The surface this antibody Fv covers on its target, a DUF7718 family protein from Halorussus, spans a strand, a largely acidic helix and nearby loops. No assay stands behind this account: every structure and every effect on binding is a model's prediction.

Target sequence, possibly a single domain of the protein: MPTFNYRYGVGSYRAKEYQIGVRAEPEVYDRESFAVVLFYTRSNGEYVEVAKIDDSEHEEGTVHFDRYYRADGANRKDFDVDVDSLFEAEDLVKDNWRRYARLYEENHEGQD

Starting design: VH: EVQLVESGGGLVQPGGSLRLSCAASGFSISKFNLTWVRQAPGKGLEWVSVIKRKGSTNYADSVKGRFTISRHNSKNTLFLQMNSLRAEDTAVYYCARSFAVSRMDVWGQGTTVTVSS VL: DIQMTQSPSSLSASVGDRVTITCRASQSIGELLNWYQQKPGKAPKLLIFAASTLETGAPSRFSGSGSGTDFTLTISSLQPEDFATYYCQQGYDDSSLTFGQGTKLEIK

This is the structural model for those sequences.
Amino acid sequence: MPTFNYRYGVGSYRAKEYQIGVRAEPEVYDRESFAVVLFYTRSNGEYVEVAKIDDSEHEEGTVHFDRYYRADGANRKDFDVDVDSLFEAEDLVKDNWRRYARLYEENHEGQD
Amino acid sequence: EVQLVESGGGLVQPGGSLRLSCAASGFSISKFNLTWVRQAPGKGLEWVSVIKRKGSTNYADSVKGRFTISRHNSKNTLFLQMNSLRAEDTAVYYCARSFAVSRMDVWGQGTTVTVSS
Amino acid sequence: DIQMTQSPSSLSASVGDRVTITCRASQSIGELLNWYQQKPGKAPKLLIFAASTLETGAPSRFSGSGSGTDFTLTISSLQPEDFATYYCQQGYDDSSLTFGQGTKLEIK
Repeated sequence: MPTFNYRYGVGSYRAKEYQIGVRAEPEVYDRESFAVVLFYTRSNGEYVEVAKIDDSEHEEGTVHFDRYYRADGANRKDFDVDVDSLFEAEDLVKDNWRRYARLYEENHEGQD
Repeated sequence: EVQLVESGGGLVQPGGSLRLSCAASGFSISKFNLTWVRQAPGKGLEWVSVIKRKGSTNYADSVKGRFTISRHNSKNTLFLQMNSLRAEDTAVYYCARSFAVSRMDVWGQGTTVTVSS
Repeated sequence: DIQMTQSPSSLSASVGDRVTITCRASQSIGELLNWYQQKPGKAPKLLIFAASTLETGAPSRFSGSGSGTDFTLTISSLQPEDFATYYCQQGYDDSSLTFGQGTKLEIK
């Protein structure tokens, strides 16, 4: 599990406890980079990322959304995200966490 | 350096109107949700209204239809238009910026509204 | 609306005491709960957000815990400057930002 500046539980879906983690370097209020991650931990300790927005540089752009809840999401980065800041990214993930959890379960059911 | 300053409070008769202003400095209000919270004398905090970054608004049931939240991004200022005021609207009115988990990390000092006949 | 109920409504404690204040939500809100301190004549000040994350600049003697419906604010060793009223506020529904009724902490 990566190190977060802070993390918090958003709720439970199908017996899994979903959390949002926020990373900002060097810190939240004076940052050069950020990531916002929706995740849960399996009973065996395995860390599972369901969705992530971060601003690491890529050929297509800087801010991108990793939609791991899609069936092909581990191999795809979307650069059409309309967020300009960490706080916008955190709100987007928080507002949609249950939908992302549901889609992840539907698209990855039986792969465990 | 980040600051919010309310103004426009005062004494008004029931049925009257008042417009509160909240001037921000040290940050752009366009990047945050903005919130009004009030506190009647000797009472607790009561949320009044929020205007979100994308422009949607929500109101407490006690003020719906009477109060209108708005903002002017180029003036970096939040407003609360209060119409059809009632005695129970008497309070100190705070503005605050808010964002993820609706945490309010910066508050103004408050402006007092007194509604009495 | 999500109703927030604080307990107790008031308490008195001595400097150095461990103090505990609780907050209960009318439905599960995950860890989406914030705590504020308000001193007489002053605006509220954010202490803790997301149940347990201490806000920048808040004293380390403050801590928060809980998830779902039951939450606790703890002061590990009460200081004279901690005389204030404390409020919880749910962050689950950002279209209705309800507060608890407050807990007044008086220093003996």

Antibody residues are marked HC (heavy chain) or LC (light chain), and unmarked residues belong to the target. Numbering runs sequentially along each chain, not by an antibody scheme. At the start, the light chain lies against Y6, Y8 and G9 on the strand and reaches K94, while the heavy chain meets F87, E88, E90 and D91 on the helix and also touches Y6, Y8 and Y29. The starting sequence is the initial working design.

The first trial is LC L32->M in CDR-L1, where the leucine rests against Y8. Benchmarked against the working design, the variant ranks about equally for predicted binding and is not kept. Methionine lies against V10 and K94 instead, and LC E55 and LC T56 engage Y29, but LC E31 loses its backbone-to-backbone hydrogen bond with G9 and LC Y92 its bond to K94. Gains and losses may cancel.

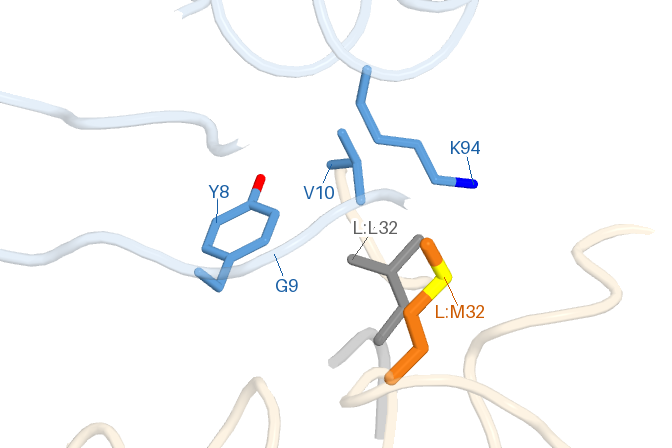
LC L32->M beside Y8, G9, V10 and K94, with the old side chain gray, the new one orange and target residues blue. Here and below, any dashes link polar atoms that lie close in one sampled model; only those that persist from model to model count as bonds in the text.

Trial 2 combines HC V101->Y, LC E31->Q and LC T56->L. The CDR-H3 valine touches Y8, the CDR-L1 glutamate lies on Y8 and G9 and hydrogen-bonds to the G9 backbone, and the CDR-L2 threonine has no stable partner. Against the working design, the combination likely loses on binding and is dropped. The tyrosine reaches Y8 and K94 and the leucine meets Y29, while the glutamine keeps the G9 bonds but loses the close fit against the strand. That loss could matter, though no one mutation can be blamed from this trial.

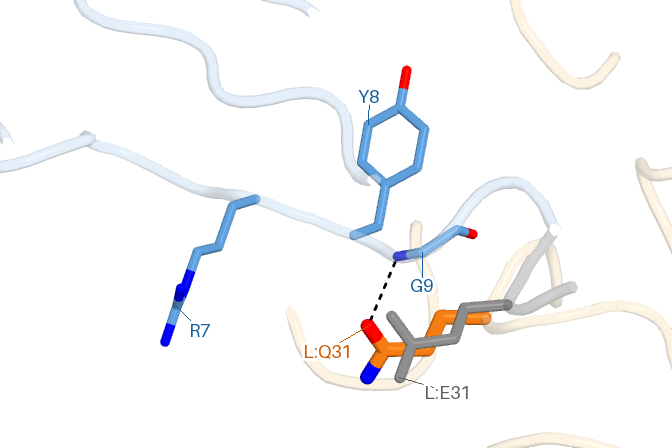
LC E31->Q with R7, Y8 and G9.

Trial 3 makes HC A100->P in CDR-H3, where alanine sits against E90 and its backbone hydrogen-bonds to D91. The change does not appreciably alter predicted affinity, so alanine stays. Proline, which has no backbone NH to donate, loses the D91 bond but touches F87 as well as E90, which may compensate.

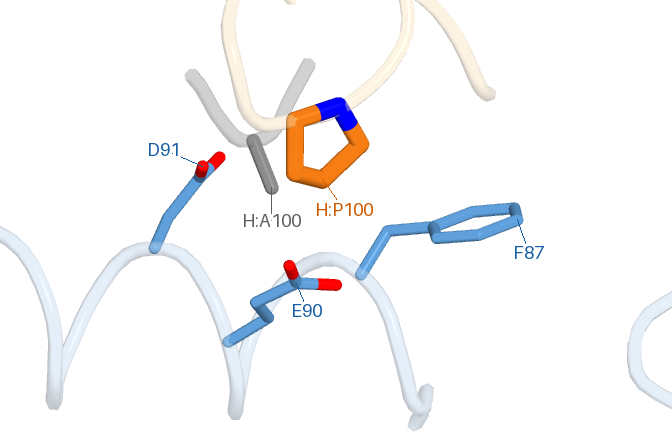
HC A100->P with F87, E90 and D91.

Trial 4, LC T56->S, trims a CDR-L2 residue with no lasting hold on the target. Were the binder to take it on, the expected result would be essentially no change in binding, and it is set aside. Serine finds no partner either, so the missing methyl group probably has little to do here.

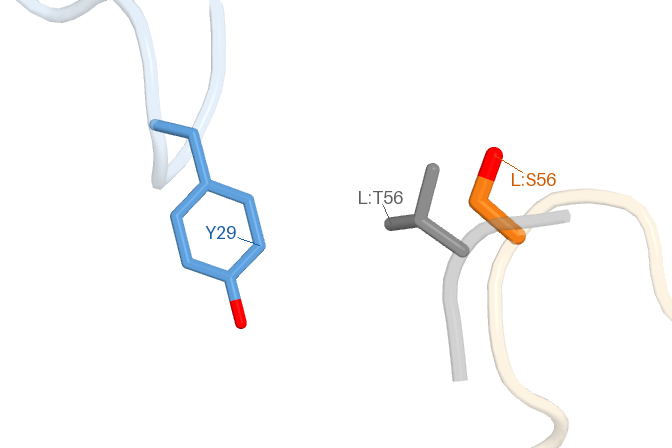
LC T56->S near Y29.

Trial 5 is HC F32->V in CDR-H1, whose ring lies against F87. If it went ahead, the working design would be roughly matched as a binder, by prediction, and phenylalanine remains. Valine makes no consistent contact, which suggests this aromatic pairing is dispensable, perhaps because HC F99 also covers F87.

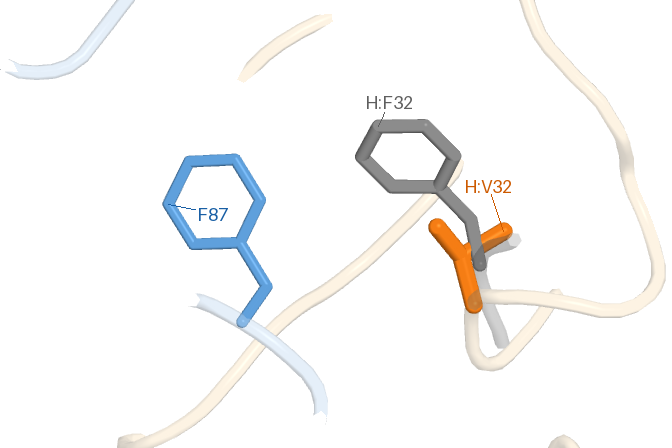
HC F32->V next to F87.

Trial 6 brings together HC R53->E, LC E55->R and LC G91->Y. The CDR-H2 arginine forms salt bridges with E88 and D91, the CDR-L2 glutamate grazes Y29, and the CDR-L3 glycine bonds to K94 through its backbone. With all three, engagement with the target is likely preserved, and none is adopted. HC E53 hydrogen-bonds to S85, LC R55 has no firm contact, and LC Y91 only brushes K94. HC K52 now pairs with D91 and HC K54 leans on E88, so neighboring lysines may cover for the lost arginine.

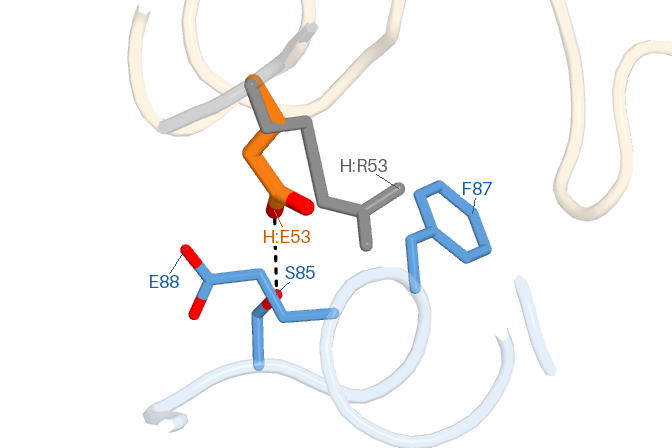
HC R53->E with S85, F87 and E88, the old binder laid onto the new pose.

Trial 7 tests HC V101->A, HC D105->Y and LC Y92->F. The valine contacts Y8, the CDR-H3 aspartate hydrogen-bonds to Y29, and the CDR-L3 tyrosine's backbone bonds to K94. The variant ranks about level with the working design for predicted binding and goes no further. Alanine gives up Y8, the new tyrosine lies against Y29, and phenylalanine keeps the K94 bond, which needs no side-chain hydroxyl. Added contacts from HC N33 to F87 and from HC F99 to V28 and L86 may offset the smaller side chain at HC 101.

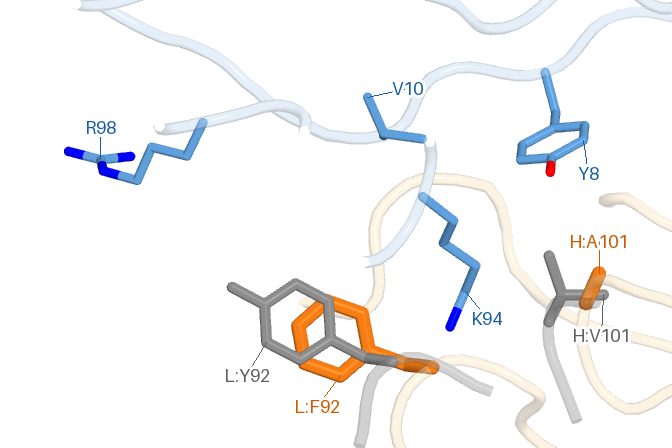
LC Y92->F and HC V101->A with Y8, V10, K94 and R98.

Trial 8, HC K31->E, reverses the charge of a CDR-H1 residue that has no regular contact with the target. Against the working design, it likely wins on binding, and it is carried forward. The glutamate has no regular contact either, so the contacts do not explain the gain. Nor does simple charge matching, since the nearby helix is acidic.

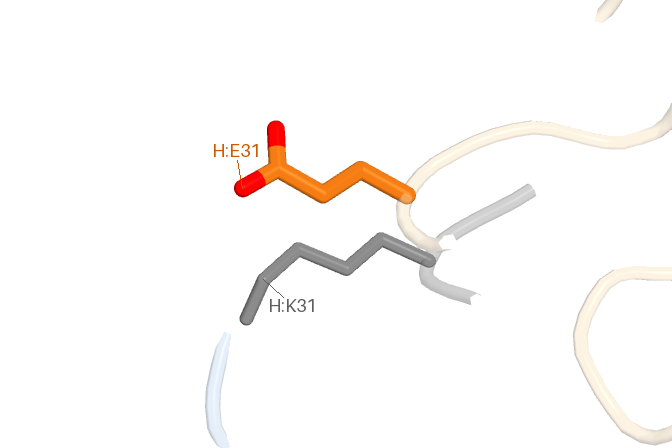
HC K31->E, with no target residue close enough to be drawn.

Trial 9 is LC E31->T, replacing the glutamate that lies along Y8 and G9 and bonds to the G9 backbone. The change decreases predicted affinity and is rejected. Threonine keeps the hydrogen bonds but no longer fits closely against either residue, and HC R53 loses its salt bridge to E88. Glutamine lost the same fit in trial 2 despite its similar length, so glutamate's charge may matter as well as its reach.

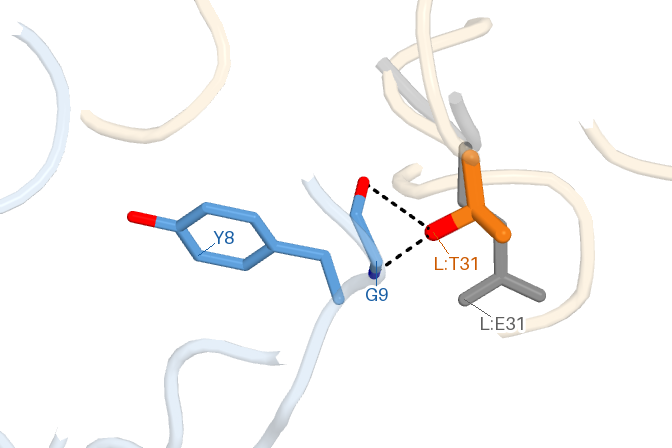
LC E31->T with Y8 and G9.

Trial 10 combines HC R103->F, LC F49->L and LC D94->Q. The CDR-H3 arginine lightly touches Y6 and Y29, the framework phenylalanine rests on Y6, and the CDR-L3 aspartate sits near the like-charged D95. Were the binder to take these on, the predicted result would be a large loss of binding, so they are discarded. The variant cannot be placed on the target reliably, leaving no new contacts to read. Changing two neighbors of Y6 at once is a possible cause, but the three effects cannot be separated.

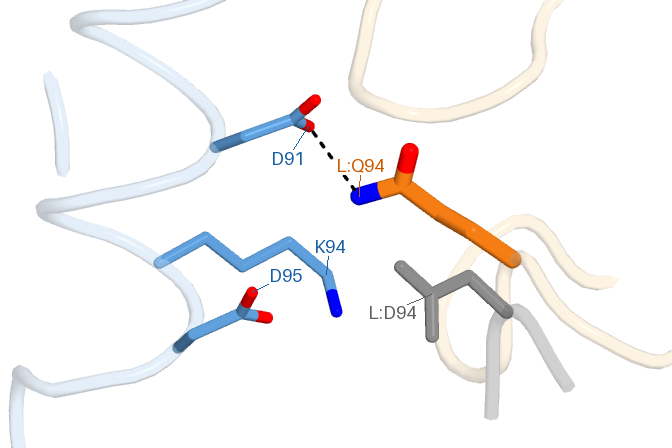
LC D94->Q with D91, K94 and D95.

Trial 11 takes HC V101->Y on its own, again replacing the valine against Y8. If it went ahead, the working design would be expected to remain the better binder, so valine stays. Tyrosine still touches Y8 and HC K54 gains a salt bridge to D82, so no lost contact accounts for the drop. The ring may be an awkward shape for this spot between strand and helix, and may have contributed to the result of trial 2.

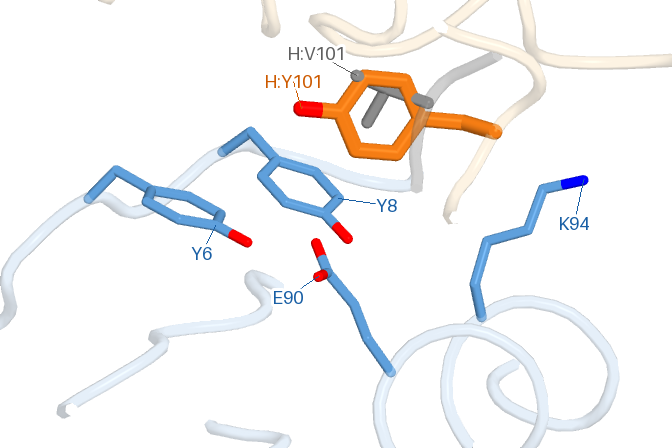
HC V101->Y among Y6, Y8, E90 and K94.

Trial 12 is HC R53->Y, where the arginine now lies against E88 and forms a salt bridge with it. Engagement with the target is likely preserved, and the working design is unchanged. Tyrosine covers F87 and E88 and hydrogen-bonds to D91, while HC A100 gains contact with F87 and LC D94 comes near the like-charged D91. A broad ring with a hydroxyl apparently can stand in for the charge pair.

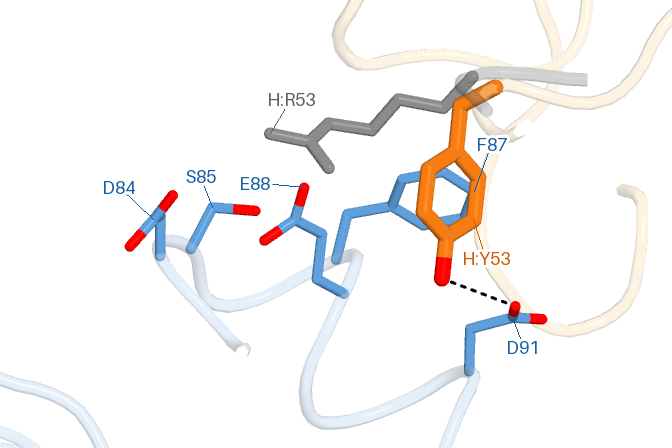
HC R53->Y with D84, S85, F87, E88 and D91.

Trial 13 joins HC V101->I, LC L32->M and LC Y92->L. The valine touches Y8, the leucine now touches Y8 and K94, and the tyrosine's backbone bonds to K94. The variant ranks higher for predicted binding, and all three mutations enter the working design. Isoleucine spans Y8 and K94, methionine adds V10, and the new leucine keeps the backbone bond. HC R103 also settles against Y6 and forms a salt bridge with E90, and HC K54 forms one with D82. Aliphatic side chains may fill the space between the strand and K94 better, but no single mutation earns the credit, and methionine alone was neutral on the starting design.

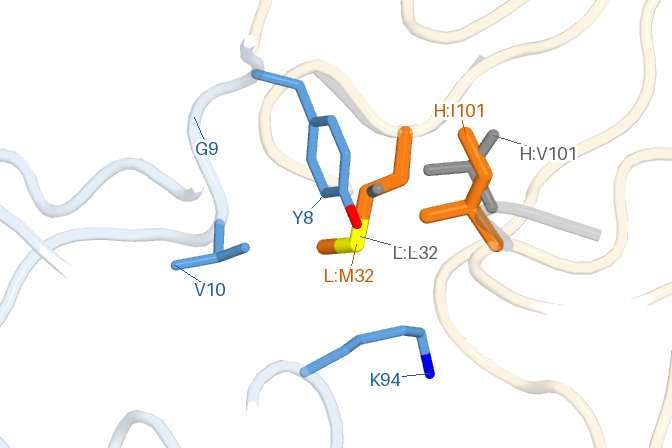
LC L32->M and HC V101->I with Y8, G9, V10 and K94.

Trial 14, LC L92->I, alters the residue whose backbone bonds to K94. Against the working design, it likely ties on binding, and leucine is retained. The bond persists, as it does with tyrosine and phenylalanine, suggesting that this contact depends little on the side chain. HC R53 loses a salt bridge to D91 at no evident cost.

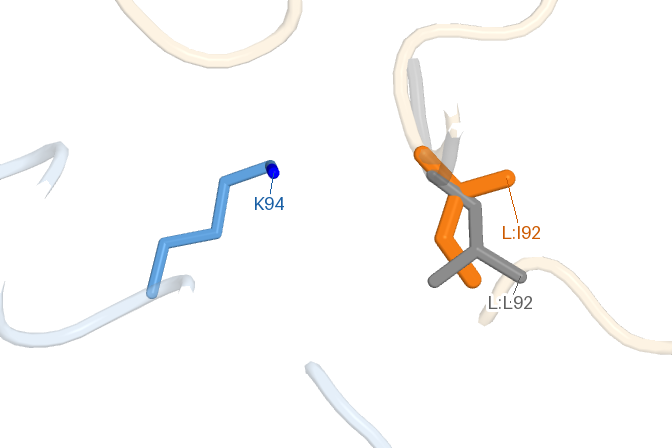
LC L92->I beside K94.

Trial 15 makes LC G30->S in CDR-L1, where glycine only skims G9. The change increases predicted affinity and joins the working design. Serine hydrogen-bonds to the backbone of V10 and G11 and nestles against V10, probably extending the loop's grip along the strand. Elsewhere, HC E31 and HC R53 gain contacts with E88 and HC A100 with K94, while HC K54 lets go of E88, HC F99 of Y29 and LC M32 of Y8.

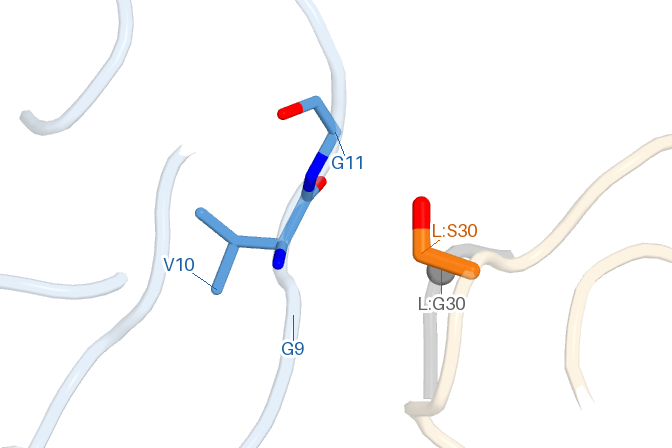
LC G30->S with G9, V10 and G11.

Trial 16 is HC F99->W, enlarging the CDR-H3 ring that rests on F87. Were the binder to take it on, the expected result would be little change in binding, so phenylalanine stays. Tryptophan spreads over V28, Y29, F87 and E90, and HC E31 bonds to S85, but HC R53 loses its bond to the E88 backbone and HC A100 its contact with K94. The wider footprint may be paid for by those losses.

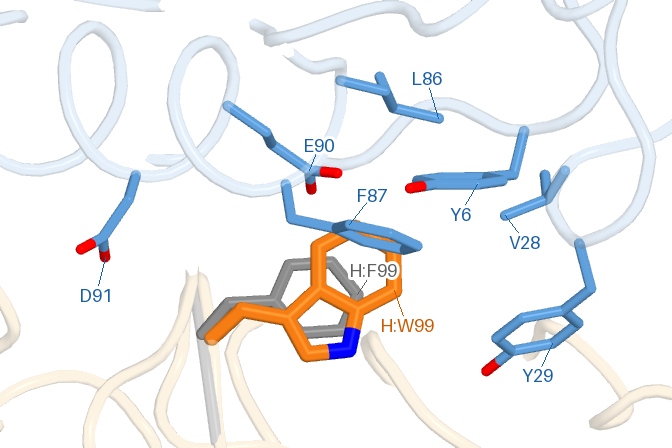
HC F99->W with Y6, V28, Y29, L86, F87, E90 and D91.

The best design overall is that of trial 15, carrying HC K31->E, HC V101->I, LC G30->S, LC L32->M and LC Y92->L. Its predicted binding is far better than the start's, and its interface is modelled with confidence.

Final design: VH: EVQLVESGGGLVQPGGSLRLSCAASGFSISEFNLTWVRQAPGKGLEWVSVIKRKGSTNYADSVKGRFTISRHNSKNTLFLQMNSLRAEDTAVYYCARSFAISRMDVWGQGTTVTVSS VL: DIQMTQSPSSLSASVGDRVTITCRASQSISEMLNWYQQKPGKAPKLLIFAASTLETGAPSRFSGSGSGTDFTLTISSLQPEDFATYYCQQGLDDSSLTFGQGTKLEIK

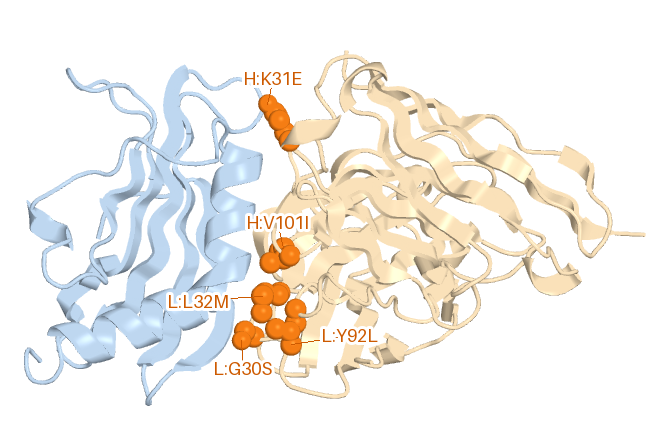
The whole final complex, with the target pale blue, the binder pale orange and side chains that differ from the start as orange spheres.

The predictions favor a binder that grips the target's backbone from G9 to G11, with a small hydrogen-bonding serine at LC 30 and glutamate at LC 31. Around Y8, V10 and K94 they favor medium-sized nonpolar side chains, isoleucine at HC 101 and methionine at LC 32, supported as a set with leucine at LC 92. The backbones of LC 91 and LC 92 hold K94. On the helix, F87 has an aromatic partner at HC 99, where tryptophan adds no advantage, and E88 and D91 accept either arginine or tyrosine at HC 53. Glutamate is preferred to lysine at HC 31, for reasons that remain unclear.

They disfavor tyrosine at HC 101, threonine at LC 31, and replacing HC R103, LC F49 and LC D94 together, which in the final design meet Y6, E90 and K94. Extra contacts or opposite charges alone do not reliably improve predicted binding to this surface.